Substitutions in a minibinder against a bacterial TatD family hydrolase

The starting design was an 86-residue minibinder that sat against a bacterial TatD family hydrolase, pairing one of its strands with a target strand and laying a helix along a target helix. All structures and outcomes here came from computation, with no assay behind them.

Target sequence: MDYHQYKGHDALGRKENQKQLFKLQLKLALEHNLPAIMHCRDAYEDFFGVLDNLPNTPRGVIHCFSGGLQDLRDAQKHKFFVGIDGNVTYSKHLEMIVPHIPISMLLLETDAPFLTPVPHRGSRNEPKYIPLIAKKIAELKKITPREVEEATTKNAQELFGI

Starting binder: GYEDFYKKYIRYIIEIHIKGKPPYPLLSPHNAVFDKNGNIIGELDFALFSPDKKILEKVAKELSKEAKKILGFEPEIKIVKVELNQ

Predicted starting complex, target first:
């Protein structure tokens, strides 16, 4: 195969490699009993397509959740937590979705506790800003900020504290 | 609270890094999702966390061996310390 002449074929090979690397990392998370922290943007069909074809999936969280209602249902099917970051304070999409997220699935996030790309540090979502995120979620779900903080702390302990 | 929890329990992650060519050094191939024509249409990232660096060192060795079989070359595997800004 002439790699340099057929970039379209190379792109298909790269997509299959990405799926195999994703499967490999899921397998290693299961084998070593480690939580998986996953980020998915505009690729939820492929993401859940891989997960649905595996017999088992590890414990995990979809960091900085950006999906729609169907993606939320798929996350719930796999018993994943979904992480909500500071963009909930200004995203219309998240304002629509957050009320539908069961509180038992929620994690509060800042860039610091999870993998984040350094070049995209537009705002510093540090742990001290977590109360502002909790307050916004509480407003959207019509519950108290204390209820959000208590449930998300319990969820984080469940995911990471084993 | 949250700060103390994260400082105590989330210290190290494993990342797979595949050397990209300029002009896109910020994206590695395992982060990008491609359509059938080779255009980037999304992102998919994966990290494994543990407070125990020795567990991640063991996992990284296994990951490197198996990823080499998939890729045809040995990728760069990084164990990155997670630091919280004050």

In the binder's third strand, Glu43, Asp45 and Ala47 formed backbone hydrogen bonds with target Arg41, His39 and Ile37. Binder Leu44, Phe46 and Leu48 covered a hydrophobic surface including target Phe22, Leu26 and Ala29, while binder Phe49 met target Ile37, Phe114 and Phe160. The binder's second helix, from Ile55 to Leu71, followed the target from Leu34 back to Asn17. Each variant was built on the best design so far, the incumbent, and compared with it.

1. K7E with E62K was predicted to impair binding. Binder position 7 had no stable contact either way. Lys62 turned a like-charge approach to target Glu31 into a salt bridge, but the hydrogen bond to target His32 disappeared and the binder moved. An attractive charge pair did not guarantee a better interface overall.

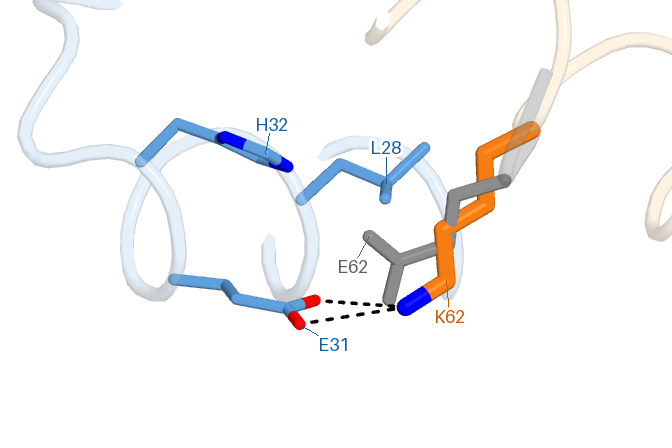
E62K is shown with the old side chain in gray, the new one in orange, and target Leu28, Glu31 and His32 in blue. Dashes in these pictures mark polar contacts in a single prediction; the text follows the consensus of the predictions, so the two can differ.

2. With A47D and L63E, the modelled interface deteriorated sharply. Asp47 kept the backbone bond to target Ile37, while Glu63 left target Leu24 and hydrogen-bonded to Gln25. Carboxylates are costly to strip of water, so either could have been unfavorable on this largely nonpolar surface.

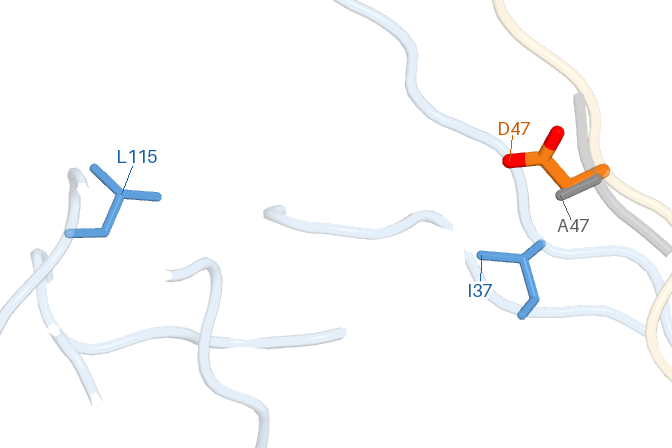
A47D is shown beside target Ile37 and Leu115.

3. K36M plus L44E was expected to reduce affinity. Binder position 36 was peripheral, but Leu44 had nestled against target Phe22, Cys40 and Phe47, whereas Glu44 only grazed target His39 and His63. Neighboring binder Glu43 also lost its backbone bond to target Arg41, suggesting that the leucine had anchored this end of the strand.

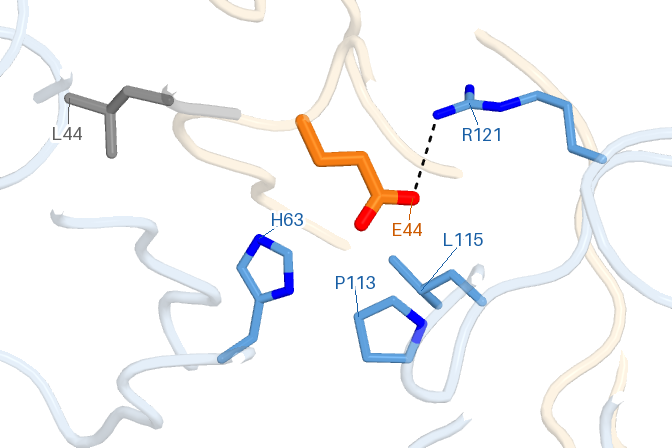
L44E is shown near target His63, Pro113, Leu115 and Arg121, with the old binder laid onto the new pose.

4. F49L and E62W together were predicted to impair binding severely. They replaced the ring lying against target Ile37, Phe114 and Phe160 and the glutamate bonded to target His32. The binder could no longer be placed reliably, so there were no new contacts to interpret.

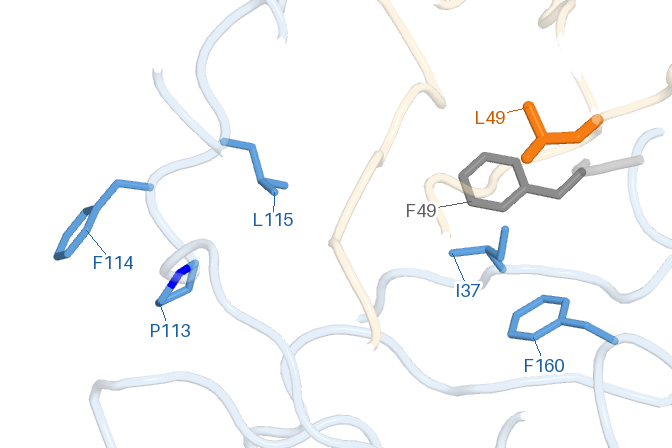
F49L is shown among target Ile37, Phe114 and Phe160.

5. L26Y with F49M was predicted to improve binding, and both were carried forward. Binder Tyr26 made no lasting contact, and Met49 kept the phenylalanine's partners. As the binder resettled, its Arg11 bonded to the backbone of target Phe160 and its Leu84 reached target Phe114 and Phe160. Flexible methionine may have permitted this fit, although its effect was not isolated.

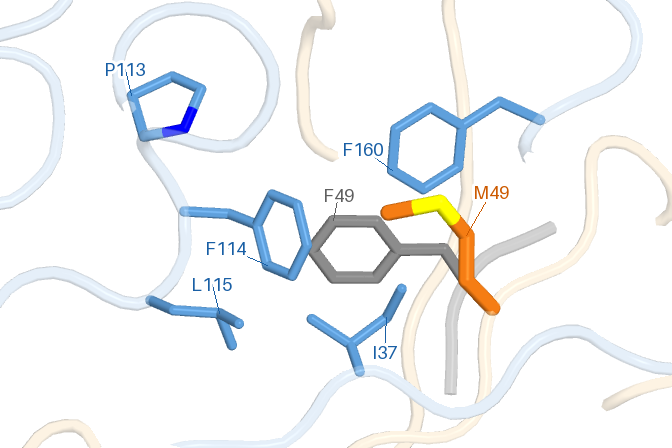
F49M is shown among target Ile37, Phe114 and Phe160.

6. After D45I and M49F, the modelled interface deteriorated greatly. Ile45 retained its backbone bond to target His39 and added packing there, and Phe49 touched the same residues as methionine. However, the recently acquired contacts of binder Arg11 and Leu84 vanished, hinting that position 49 influenced how other parts of the binder were seated.

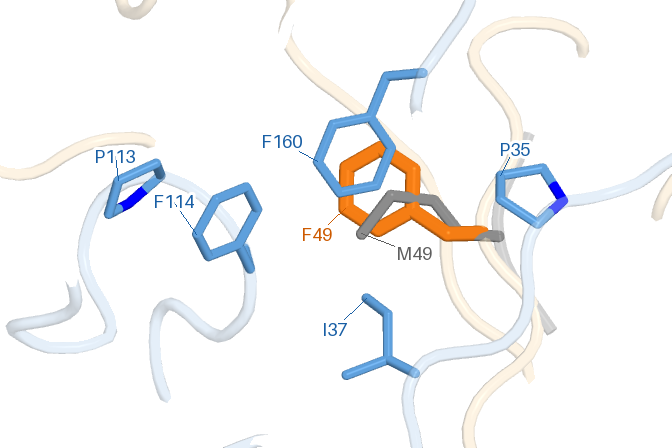
M49F is shown with target Pro35, Ile37, Phe114 and Phe160.

7. F34L combined with E62K was expected to reduce affinity substantially. In the incumbent, Phe34 rested on target Ala11 and Arg14, and Glu62 bonded to target His32. No dependable arrangement emerged for the variant, leaving the cause unresolved.

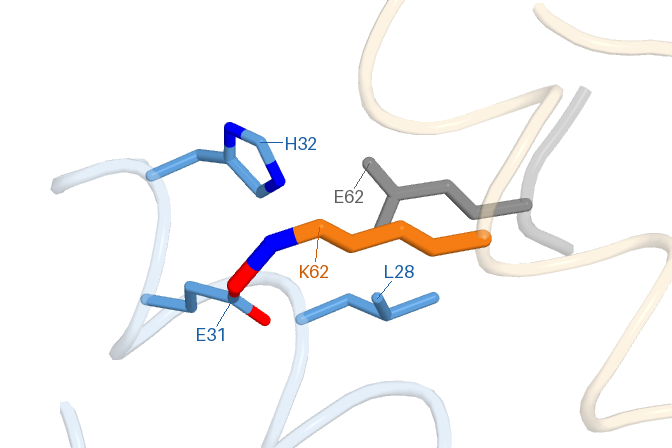
E62K is shown beside target Leu28, Glu31 and His32.

8. F46N and M49Y left predicted binding about the same, and the incumbent stayed. Asn46 held on to target Phe22 and Met38 but gave up Gln25, Leu26 and Ala36, while Tyr49 exchanged target Phe160 for Leu115. New contacts from binder Tyr2 and Phe5 may have offset the losses.

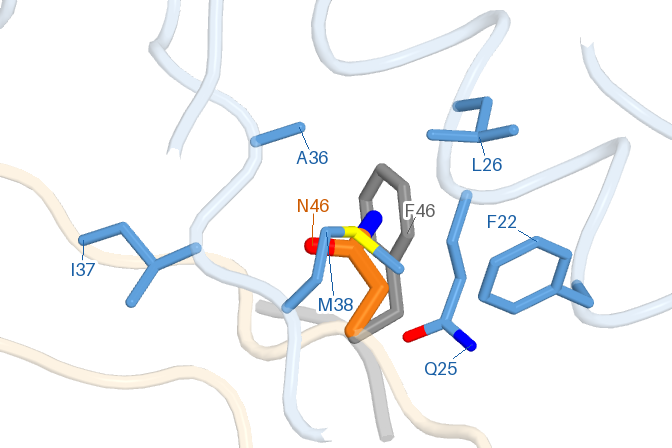
F46N is shown with target Phe22, Gln25, Leu26, Ala36 and Met38.

9. With Y9H and E83Q, expected affinity was essentially unchanged, and neither was kept. His9 lost the tyrosine's contact with target Ile162, while binder Gln83 and Lys81 gained backbone bonds to target Thr116 and Val118. This looked like an even trade.

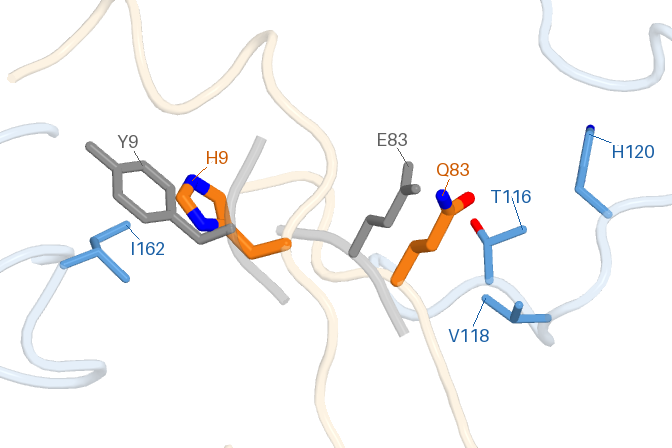
E83Q and Y9H are shown with target Thr116, Val118, His120 and Ile162.

10. V59A plus Q86N was predicted to impair binding. Ala59 scarcely reached target Leu28 and His32, which valine had covered. Asn86 lost the glutamine's hydrogen bond to target Asp111 and its packing against Ala156 and Ile162. Both side chains became shorter, and either loss of reach could have mattered.

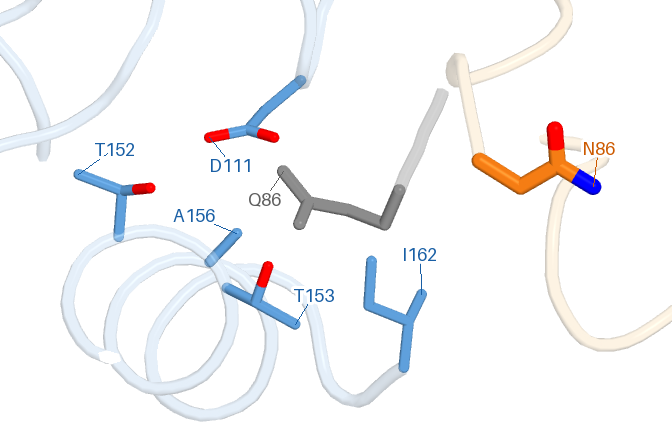
Q86N is shown near target Asp111, Ala156 and Ile162.

11. With F34Y and I70S, the modelled interface deteriorated. Tyr34 no longer held target Ala11 and Arg14. Ile70 had lain across target Asn17, Gln20, Leu21 and Leu24, whereas small, polar serine merely brushed Gln20, plausibly loosening that end of the binder's helix.

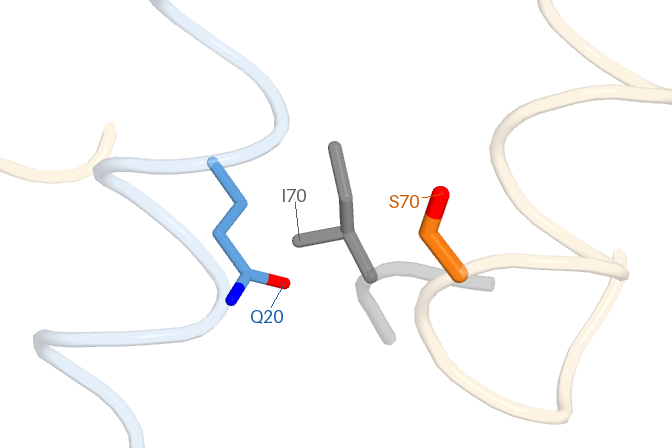
I70S is shown beside target Gln20, with the old binder superimposed on the new pose.

12. V82E and Q86R were expected to reduce affinity. Glu82 gave up valine's contact with target Phe114, and Arg86 lay against target Pro127 instead of Asp111, Ala156 and Ile162. Binder Arg11 and Leu84 also lost their holds around target Phe160. Charged side chains probably suited this mostly hydrophobic patch poorly.

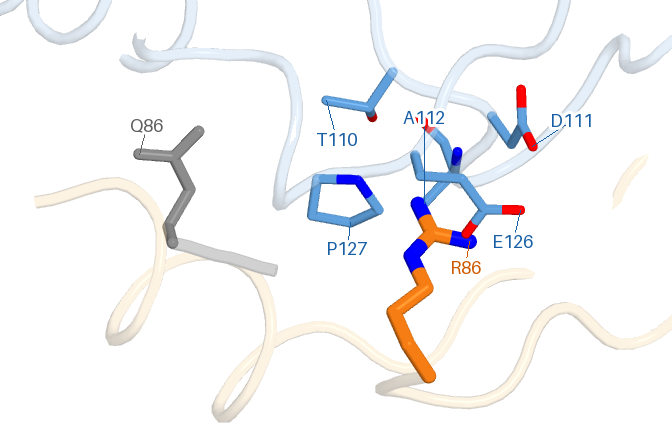
Q86R is shown near target Asp111, Glu126 and Pro127, with the old binder laid onto the new pose.

13. With Y6M and L48M, the modelled interface improved, and this variant became the incumbent. Met6 dropped the tyrosine's contact with target Ile130. Where Leu48 had engaged only target Ala29, Met48 spread across Gln25, Leu28, Ala29 and Leu34, and binder Met49 gained a backbone bond to target Pro35. The longer, unbranched side chain likely fitted this surface better and helped extend the strand pairing, though Y6M may have contributed.

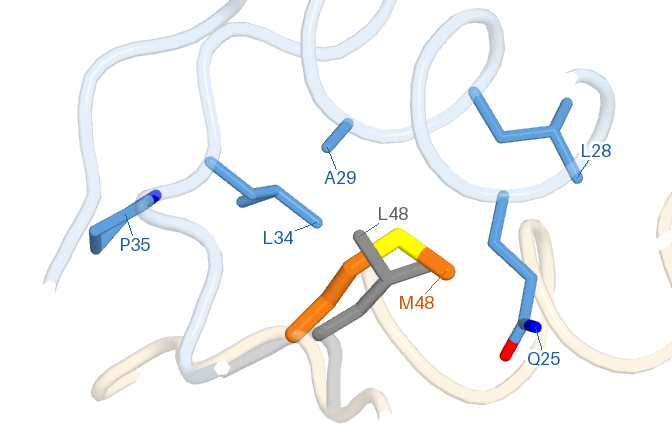
L48M is shown with target Gln25, Leu28, Ala29, Leu34 and Pro35.

14. Y24Q with I70M was predicted to impair binding markedly. Binder position 24 had no persistent partner before or after. Met70 touched target Leu21 in place of Asn17, Gln20 and Leu24, and the repositioned binder lost a salt bridge between its Glu15 and target Arg121. Isoleucine's branched shape may have mattered as well as its hydrophobicity.

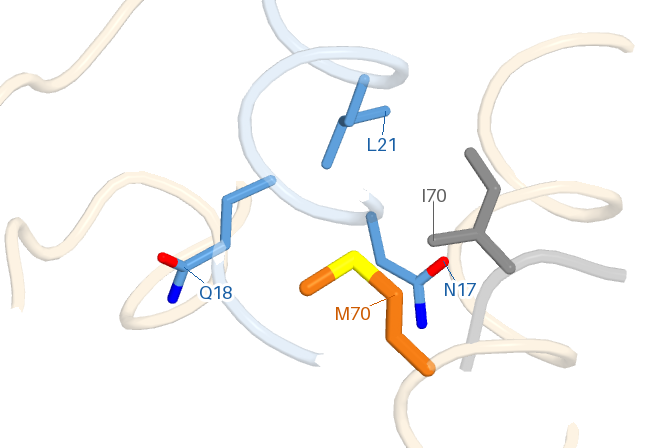
I70M is shown near target Asn17, Gln18 and Leu21, with the old binder overlaid on the new pose.

15. M49F and L63E brought a large drop in expected affinity. Phe49 lost the backbone bond to target Pro35 and the packing against Ile37 and Phe114. Glu63 stayed against target Leu24 and Leu28, setting a charge beside nonpolar side chains. Each substitution had appeared in an earlier unfavorable pair, so both remained suspect.

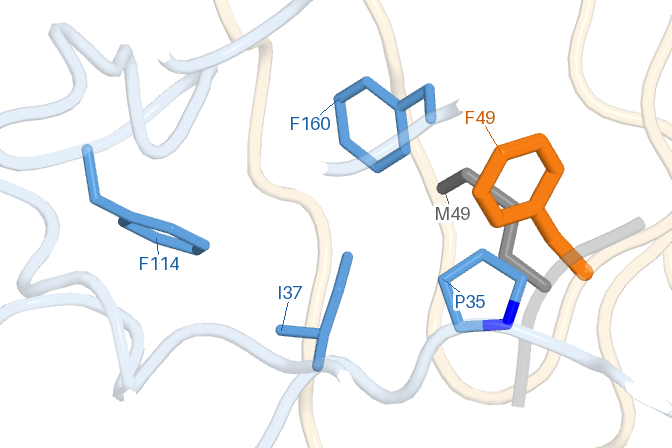
M49F is shown beside target Pro35, Ile37, Phe114 and Phe160.

16. P29F plus P51K made no appreciable difference to predicted binding, and neither was retained. These binder loop positions formed no steady contact in either design. Elsewhere, binder His30 gained target Leu21 while binder Glu15 lost its salt bridge, changes that perhaps balanced.

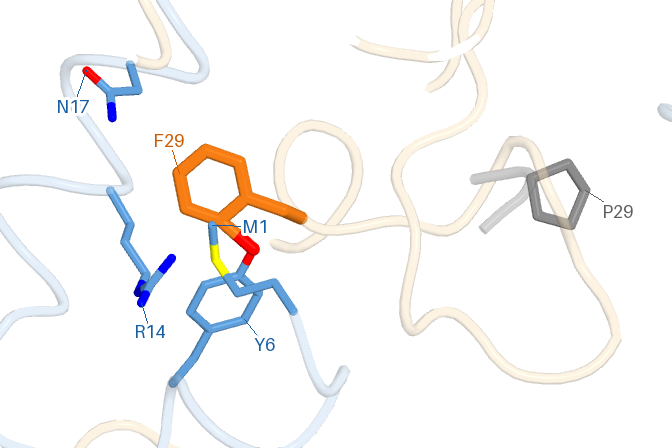
P29F is shown with target Met1, Tyr6, Arg14 and Asn17, with the old binder laid onto the new pose.

17. With K7E and M48L, the modelled interface deteriorated. Binder position 7 again had no stable partner, while Leu48 retreated to target Ala29 alone. Binder Arg11 also lost target Gly161, and binder Leu84 lost target Phe114. This supported a preference for methionine at 48, although an effect of K7E could not be excluded.

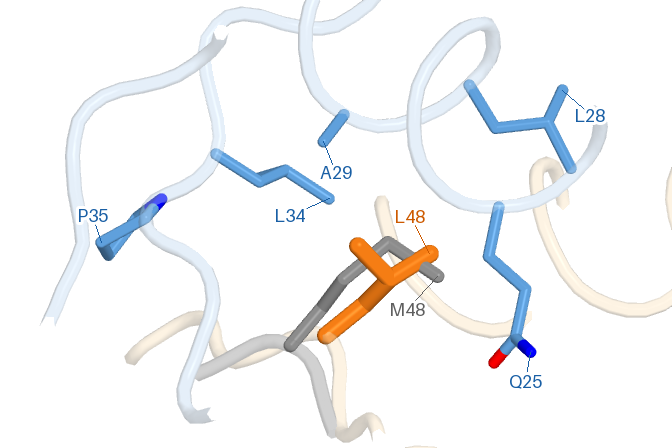
M48L is shown with target Gln25, Leu28, Ala29, Leu34 and Pro35.

The best design was variant 13, carrying Y6M, L26Y, L48M and F49M. It was predicted to bind far better than the starting design, and its interface was modelled with confidence.

Final binder: GYEDFMKKYIRYIIEIHIKGKPPYPYLSPHNAVFDKNGNIIGELDFAMMSPDKKILEKVAKELSKEAKKILGFEPEIKIVKVELNQ

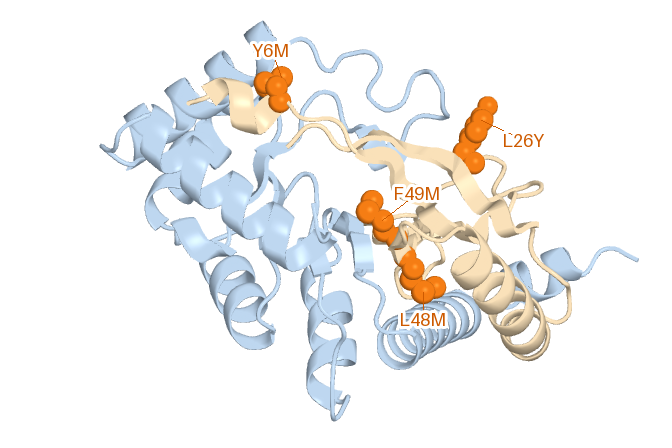
The whole final complex is shown with the target in pale blue, the binder in pale orange, and side chains that differ from the start as orange spheres.

Because substitutions came in pairs, preferences at single positions remained inferences. The predictions favored a binder strand, Glu43 to Met49, paired through its backbone with target Arg41 to Pro35. Along it, they favored hydrophobic Leu44 against target Phe22 and Phe47, and flexible methionines at 48 and 49, the first facing target Leu28, Ala29 and Leu34 and the second Ile37, Phe114 and Phe160. Binder Phe46 packed broadly, yet asparagine was tolerated there alongside Tyr49.

On the binder's helix, the predictions favored branched, nonpolar Val59, Leu63 and Ile70, with Glu62 bonded to target His32 despite the nearby negative charge. Binder Phe34 against target Arg14, and binder Arg11 and Leu84 around target Phe160, supported the edges. Changes to avoid, by these predictions, included carboxylates at binder positions 44, 47, 63 and 82, smaller residues at 59 or 70, methionine at 70, lysine or tryptophan at 62, and a return to leucine at 48 or phenylalanine at 49.